# Interface mutations in a minibinder against Rad50

The target is the DNA repair protein Rad50 from Aliarcobacter.

Target sequence: MITIQMKLKDIIEKIMIPKSKAFLNELDEMIKNHSSSEDDLEAKKDMEYFLEELQTILKAIDNNQINDKEAEEIYEKINFMLEMHENIHLDN

Starting binder: ERPPETEAEFRERLRESLGDPSAAYRVARAARDFPNPERLARLAVDEALERGDPDLAERMSWSHIPLR

This is the structural model for those sequences.
Amino acid sequence: MITIQMKLKDIIEKIMIPKSKAFLNELDEMIKNHSSSEDDLEAKKDMEYFLEELQTILKAIDNNQINDKEAEEIYEKINFMLEMHENIHLDN
Amino acid sequence: ERPPETEAEFRERLRESLGDPSAAYRVARAARDFPNPERLARLAVDEALERGDPDLAERMSWSHIPLR
């Protein structure tokens, strides 16, 4: 039996964290390469906060502190974000 | 005293901001002040793609999604 908490943990660990870290690395490279702007610094802060939130959710799942409703809401938000990312890459 | 910006006014400001990629992310972040900020992020992504800038679109896709 696969619970919504198990699906959420899986998508966070296998998809969202790697994607978020990759984007953060791109921002760090842009900052190093003299492309830094207030936008780049603000995006970096947001991504660091987002990664911290993902880790907090994983800990809450492991501690049985997220019910089905909460997990479904977070899962839907993540899927909506991933759909946006896929649309960007659908152009041939 | 001025009224708060409407969502329609924000949508226009957001679309205009995509003409300046160095500042567009900060404008997009203000979507959190409106209902359904994820849909405003989608608008920014779609507009950036319409302008032929997939790197900007990817940046906009991260602009604001509150998870909790």
């Amino acid at each position: 039996m696969i619970t919504i908490q198990m699906k959420l943990k899986d998508i966070i660990e296998k998809i969202m964290i790697p994607k978020s870290k990759a984007f953060l690395n791109e921002l760090d490279e842009m900052i190093k390469n003299h492309s830094s702007s207030e936008d780049d610094l603000e995006a970096k802060k947001d991504m660091e906060y987002f990664l911290e939130e993902l880790q907090t959710i994983l800990k809450a799942i492991d501690n049985n502190q997220i019910n089905d409703k909460e997990a479904e809401e977070i899962y839907e938000k993540i899927n909506f974000m991933l759909e946006m990312h896929e649309n960007i890459h659908l152009d041939n | 005293e001025r009224p708060p910006e409407t969502e329609a006014e924000f949508r226009e400001r957001l679309r205009e901001s995509l003409g300046d990629p160095s500042a567009a992310y900060r404008v997009a972040r203000a979507a959190r002040d409106f209902p359904n900020p994820e849909r405003l992020a989608r608008l920014a992504v779609d507009e950036a793609l319409e302008r032929g800038d997939p790197d900007l679109a990817e940046r906009m896709s991260w602009s604001h999604i509150p998870l909790r």

All structures and binding outcomes here are computed predictions, not measurements.

## Helix 4 and the C-terminal loop

The first candidate, I65T, changes a binder loop residue that rests against target Lys77. Where this mutation is made, predicted affinity is preserved. Thr65 only grazes target Phe50 and Glu53, suggesting that the isoleucine's packing is dispensable. The starting design remains the running best.

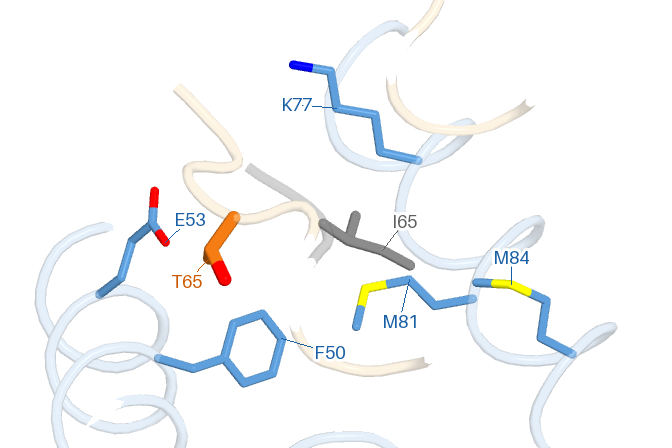
I65T near target Phe50, Glu53 and Lys77, with the old side chain gray, the new one orange and target residues blue. Only one of the repeated predictions is pictured each time, with dashes for its possible hydrogen bonds; the text counts only contacts that most of the models share.

S61V and W62G alter helix 4, where Ser61 hydrogen-bonds to target His85 and Trp62 nestles among target residues including Met16, Phe23, Met47 and Phe50. The key finding is that the pair greatly weakens the predicted interaction. No reliable binding pose emerges. Losing the large indole ring is the likeliest cause, although neither mutation is tested alone.

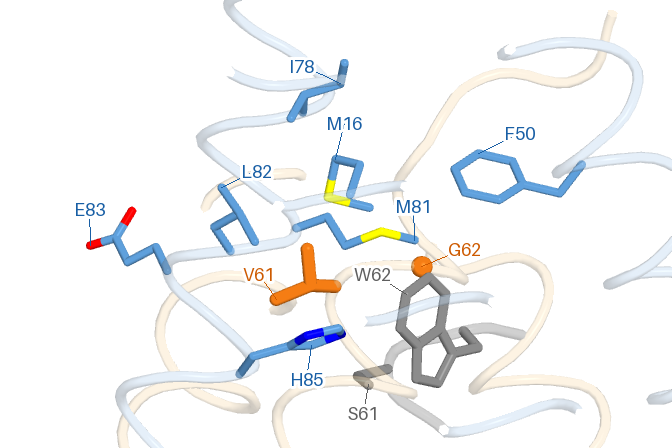
S61V and W62G overlaid on the earlier pose, with target Met16, Phe50 and His85.

P21K replaces a helix 2 proline that lightly brushes target Asp39. With P21K, predicted binding weakens sharply. The binder cannot be placed with confidence, which so marginal a contact does not explain; the proline may help shape the helix.

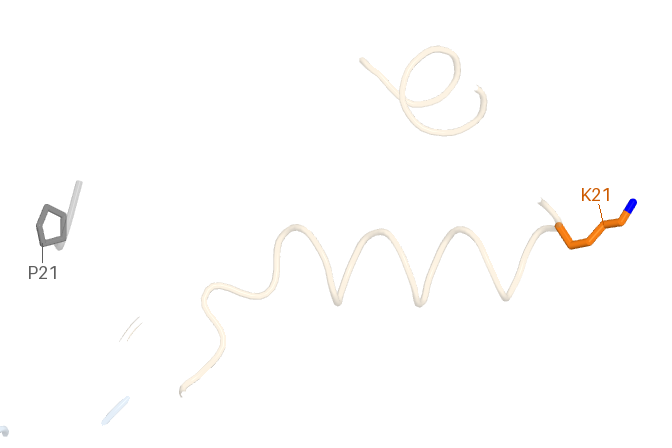
P21K overlaid on the earlier pose, with no target residue close enough to draw.

## Helix 2 and the C-terminal loop

R32K changes a helix 2 residue without stable target contacts, while L67F changes a loop residue lying against target Phe50, Glu53, Ile57 and Ile74. The variant is predicted to bind about as well and is not kept. Phe67 occupies much the same patch and reaches target Lys77 and Ile78, while binder Pro66 loses its backbone hydrogen bond to that lysine. The patch appears to accept a larger hydrophobic group.

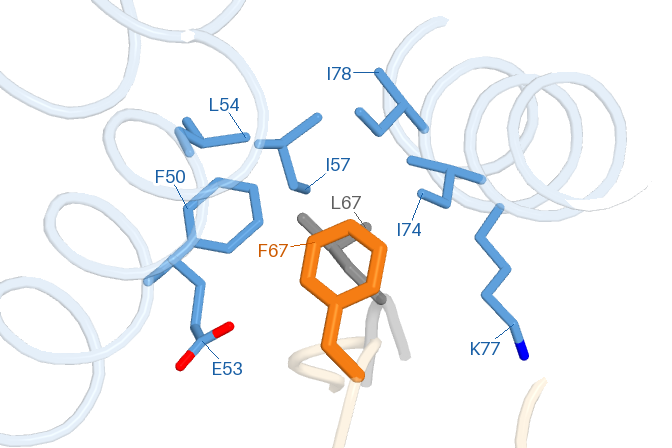
L67F among target Phe50, Ile57, Ile74, Lys77 and Ile78.

Y25I removes a helix 2 tyrosine that touches target Glu42 and Ala43 and hydrogen-bonds to target Asp46. The computed result reads as probably no real difference in affinity, and the running best stands. Ile25 makes no lasting contact, while binder Arg68 gains one with target Ile74. The tyrosine may contribute less than its contacts suggest.

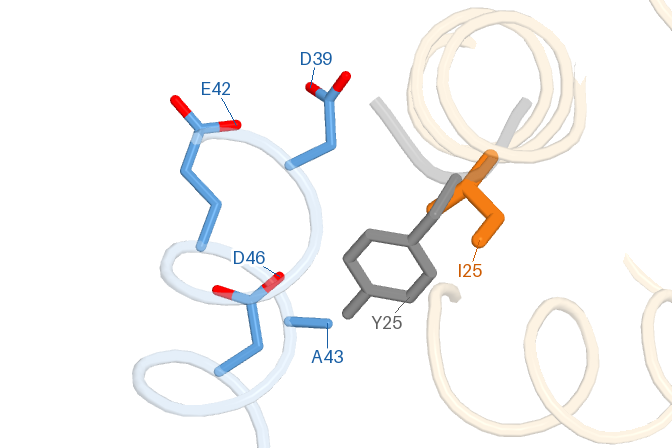
Y25I facing target Asp39, Glu42, Ala43 and Asp46.

A24Y enlarges the neighboring alanine, which has no consistent target partner. Compared with the running best, it produces equivalent predicted binding and is set aside. Tyr24 also finds no partner, so its ring seems to add nothing, and binder Tyr25 loses its packing against target Asp46.

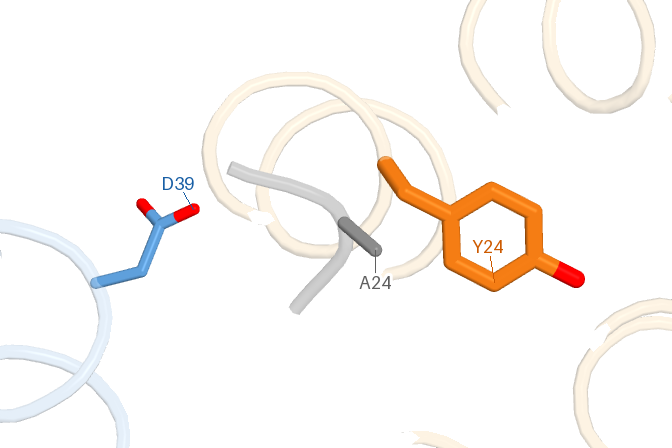
A24Y with target Asp39.

Y25Q and L67E replace the tyrosine beside target Asp46 and the leucine on the target's Phe50–Ile57–Ile74 patch. Where both are made, predicted affinity falls steeply. No dependable pose remains. Since position 25 tolerates losing its ring, a charge on the hydrophobic patch is the more plausible cause, though it is not isolated.

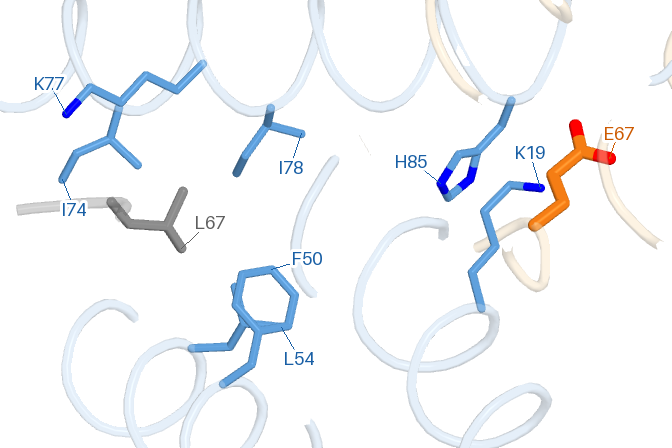
L67E overlaid on the earlier pose, with target Phe50, Leu54, Ile74 and Ile78.

## Helices 3 and 4 and their flanking contacts

A41D changes a helix 3 alanine in faint contact with target Met84. The main point is that it severely weakens the modeled interaction. The complex has no well-defined arrangement, perhaps because a carboxylate is costly to bury beside methionine or disturbs the binder's fold.

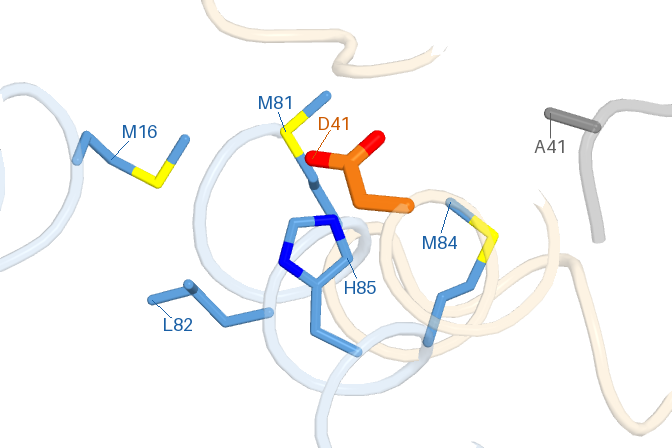
A41D overlaid on the earlier pose, with target Met81, Met84 and His85.

D55R reverses the charge of a helix 4 residue lacking stable target contacts. With D55R, predicted binding improves, and this candidate becomes the running best. Arg55 has no persistent partner in this model either, so direct contacts do not explain the gain. A positive charge may better suit the acidic target.

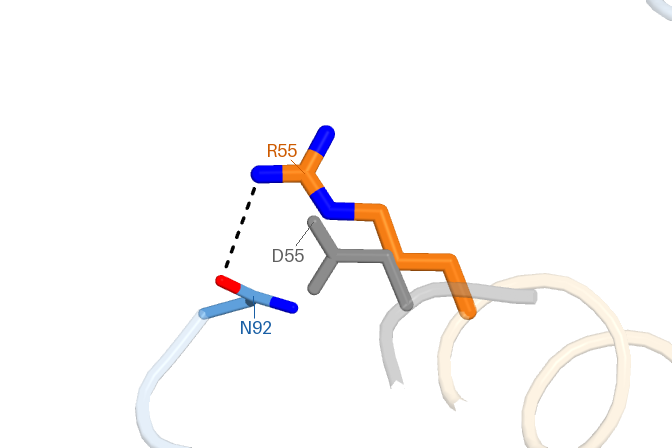
D55R with target Asn92.

S61A removes the hydroxyl of binder Ser61, which now leans on target Met84. The S61A variant is predicted to bind worse and is dropped. Ala61 meets target His85, binder Glu58 gains a hydrogen bond to that histidine, and binder Ala41 settles against target Met84. These contacts offer no clear reason for the loss.

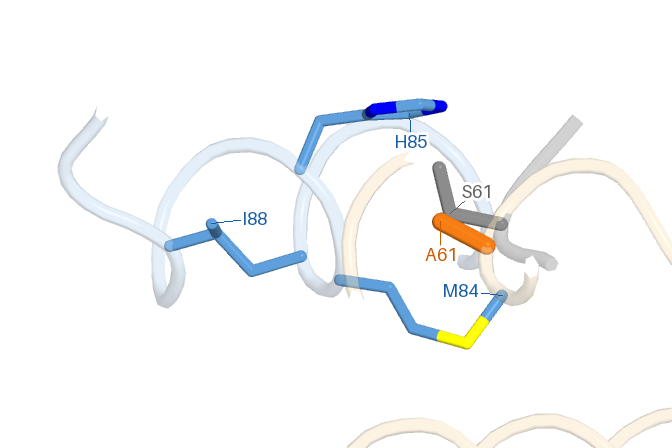
S61A beside target Met84, His85 and Ile88.

R29Y replaces a helix 2 arginine salt-bridged to target Glu42 and Asp46, and I65Y replaces the loop isoleucine touching target Lys77 and Phe80. The prediction reads as a large loss in affinity. Tyr29 holds no steady contact, and Tyr65 retains only the lysine. Lost charge pairing, a poorly fitting ring in the loop, or both could be responsible.

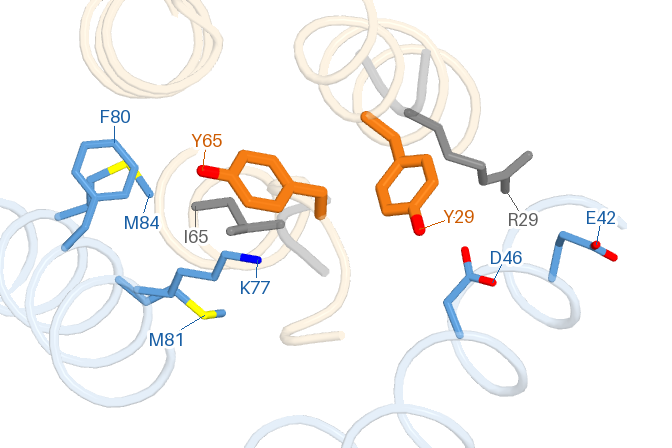
R29Y and I65Y with target Glu42, Asp46, Lys77 and Phe80.

R26I changes a helix 2 arginine that skims target Glu38 and Glu42, while A57R changes a helix 4 alanine set against target Ile88. Compared with the running best, the pair produces far looser predicted binding. No credible pose is found. Arginine may crowd the target isoleucine, and removing positive charge near the glutamates may also cost.

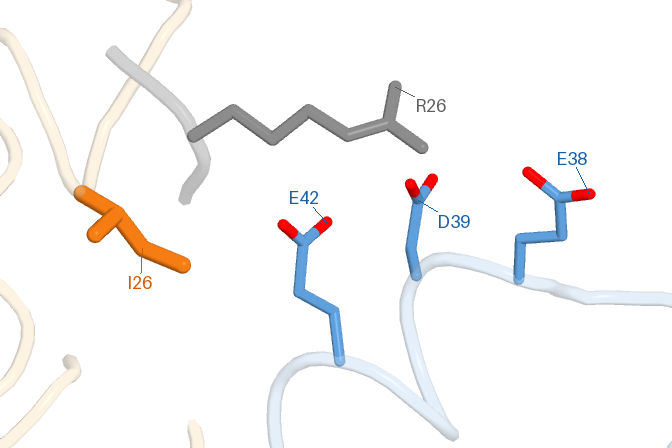
R26I overlaid on the earlier pose, with target Glu38, Asp39 and Glu42.

The next candidate combines R59K with S61A. In helix 4, Arg59 forms a salt bridge with target Asp40 and touches target Ala43, while Ser61 contacts target Met84. Where both mutations are made, predicted affinity climbs, and both are carried forward. Lys59 bridges target Asp39 and Asp40 and lies along target Phe23 and Ala43; Ala61 touches target Met84 and His85. Because S61A alone is unfavorable on the same background, the gain probably depends on the lysine's wider charge pairing, possibly in concert with the alanine.

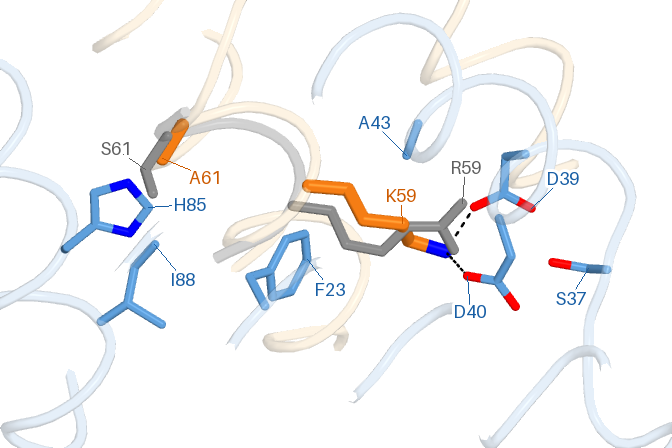
R59K and S61A with target Phe23, Asp39, Asp40 and His85.

## The interface rim and the binder scaffold

S22F replaces a helix 2 serine that hydrogen-bonds to both the backbone and side chain of target Asp39. The central result is that it greatly weakens the predicted interaction. Phe22 merely rests on the aspartate, and binder Arg26 loses its salt bridge to target Glu42. A ring without a hydroxyl apparently cannot replace the serine on this polar surface.

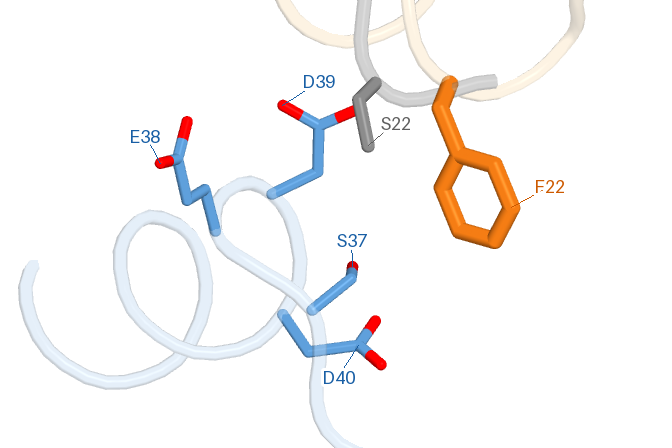
S22F beside target Ser37, Glu38, Asp39 and Asp40.

R13Q in helix 1 and L43F in helix 3 alter residues with no regular target contact. With this pair, predicted binding improves, and both join the running best. Neither new side chain engages the target, although binder Pro54 now touches target Asn92. An indirect effect through the fold is possible, but neither mutation can be singled out.

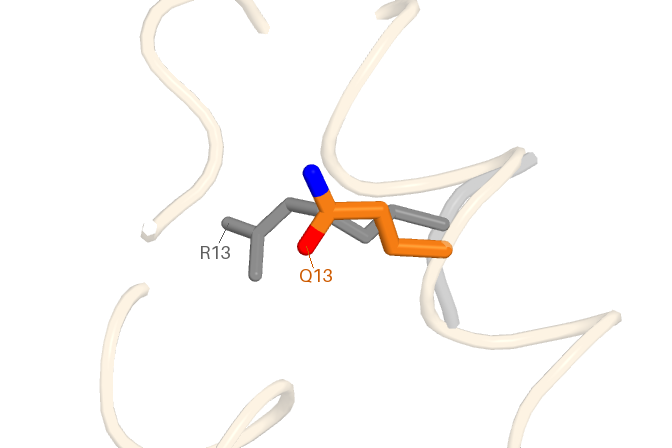
R13Q, with no target residue close enough to draw.

H64L changes a helix 4 histidine that just reaches target Asp46. It comes with R68L at the terminal arginine, which lies against target Ile57 and Ile74 and hydrogen-bonds through its backbone to target Glu53. The variant is predicted to bind better and becomes the running best. Leu64 has no stable contact, while Leu68 keeps the backbone bond and fits against target Glu53, Thr56 and Ile57. Leucine may suit this partly nonpolar surface, though the two mutations are not separated.

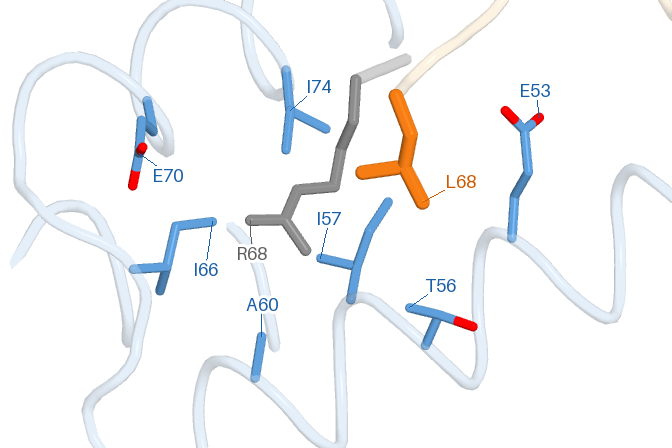
R68L near target Glu53, Thr56, Ile57 and Ile74.

L49K replaces a helix 3 leucine touching target Ile88. Alongside it, R55E replaces the arginine that by now contacts target Met30 and forms a salt bridge with target Asp40. The computed reading is a large loss in affinity, and neither mutation is kept. The binder has no trustworthy pose. Repulsion from the aspartate would fit the D55R result, but lysine beside a hydrophobic residue may also contribute.

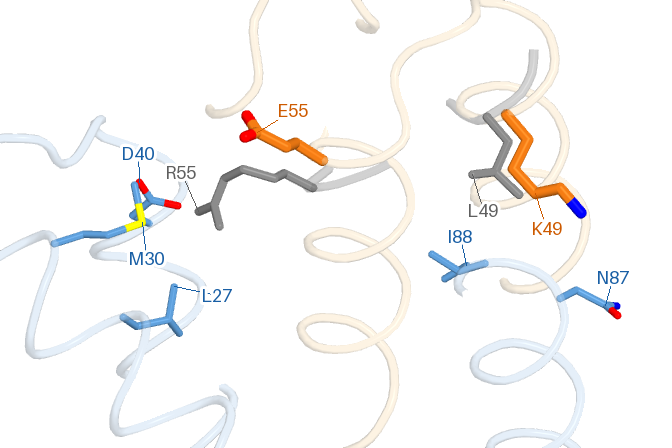
L49K and R55E overlaid on the earlier pose, with target Met30, Asp40 and Ile88.

## The interface as a whole

The best design carries R13Q, L43F, D55R, R59K, S61A, H64L and R68L, and is predicted to bind far better than the start.

Final binder: ERPPETEAEFREQLRESLGDPSAAYRVARAARDFPNPERLARFAVDEALERGDPRLAEKMAWSLIPLL

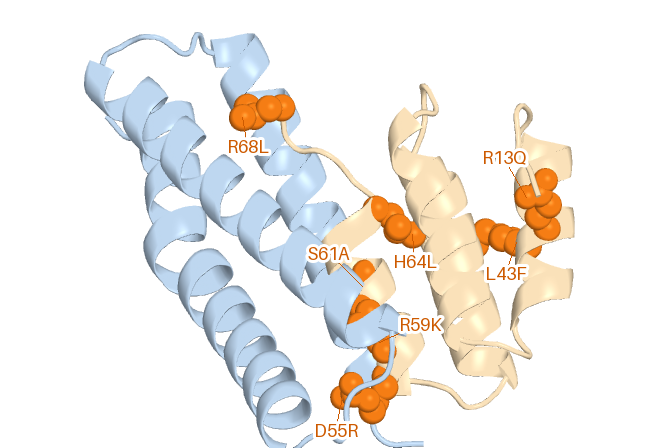
The final complex, with the target pale blue, the binder pale orange and mutated side chains as orange spheres.

The predictions favor a hydrophobic center. Binder Trp62 supplies a large aromatic ring among target Met16, Phe23, Met47 and Phe50. Binder Ala41, Val45, Leu49, Ala57 and Ala61 cover target Met84 and Ile88 with small or aliphatic groups. In the binder's loop, leucine or phenylalanine at 67 and leucine at 68 suit the surface around target Ile57, supported by backbone hydrogen bonds to target Glu53 and Lys77.

Along the target's acidic stretch from Asp39 to Asp46, the predictions favor a small hydrogen-bonding residue at binder position 22 and positive charges at 55, 59 and probably 29. Binder positions 24, 25 and 65 tolerate some change. The models disfavor lysine in place of Pro21, phenylalanine at 22 and aspartate at 41. Less certainly, because the evidence comes from paired mutations, they also disfavor removing Trp62 or placing charges at 49, 57 or 67, where the binder meets hydrophobic target surface.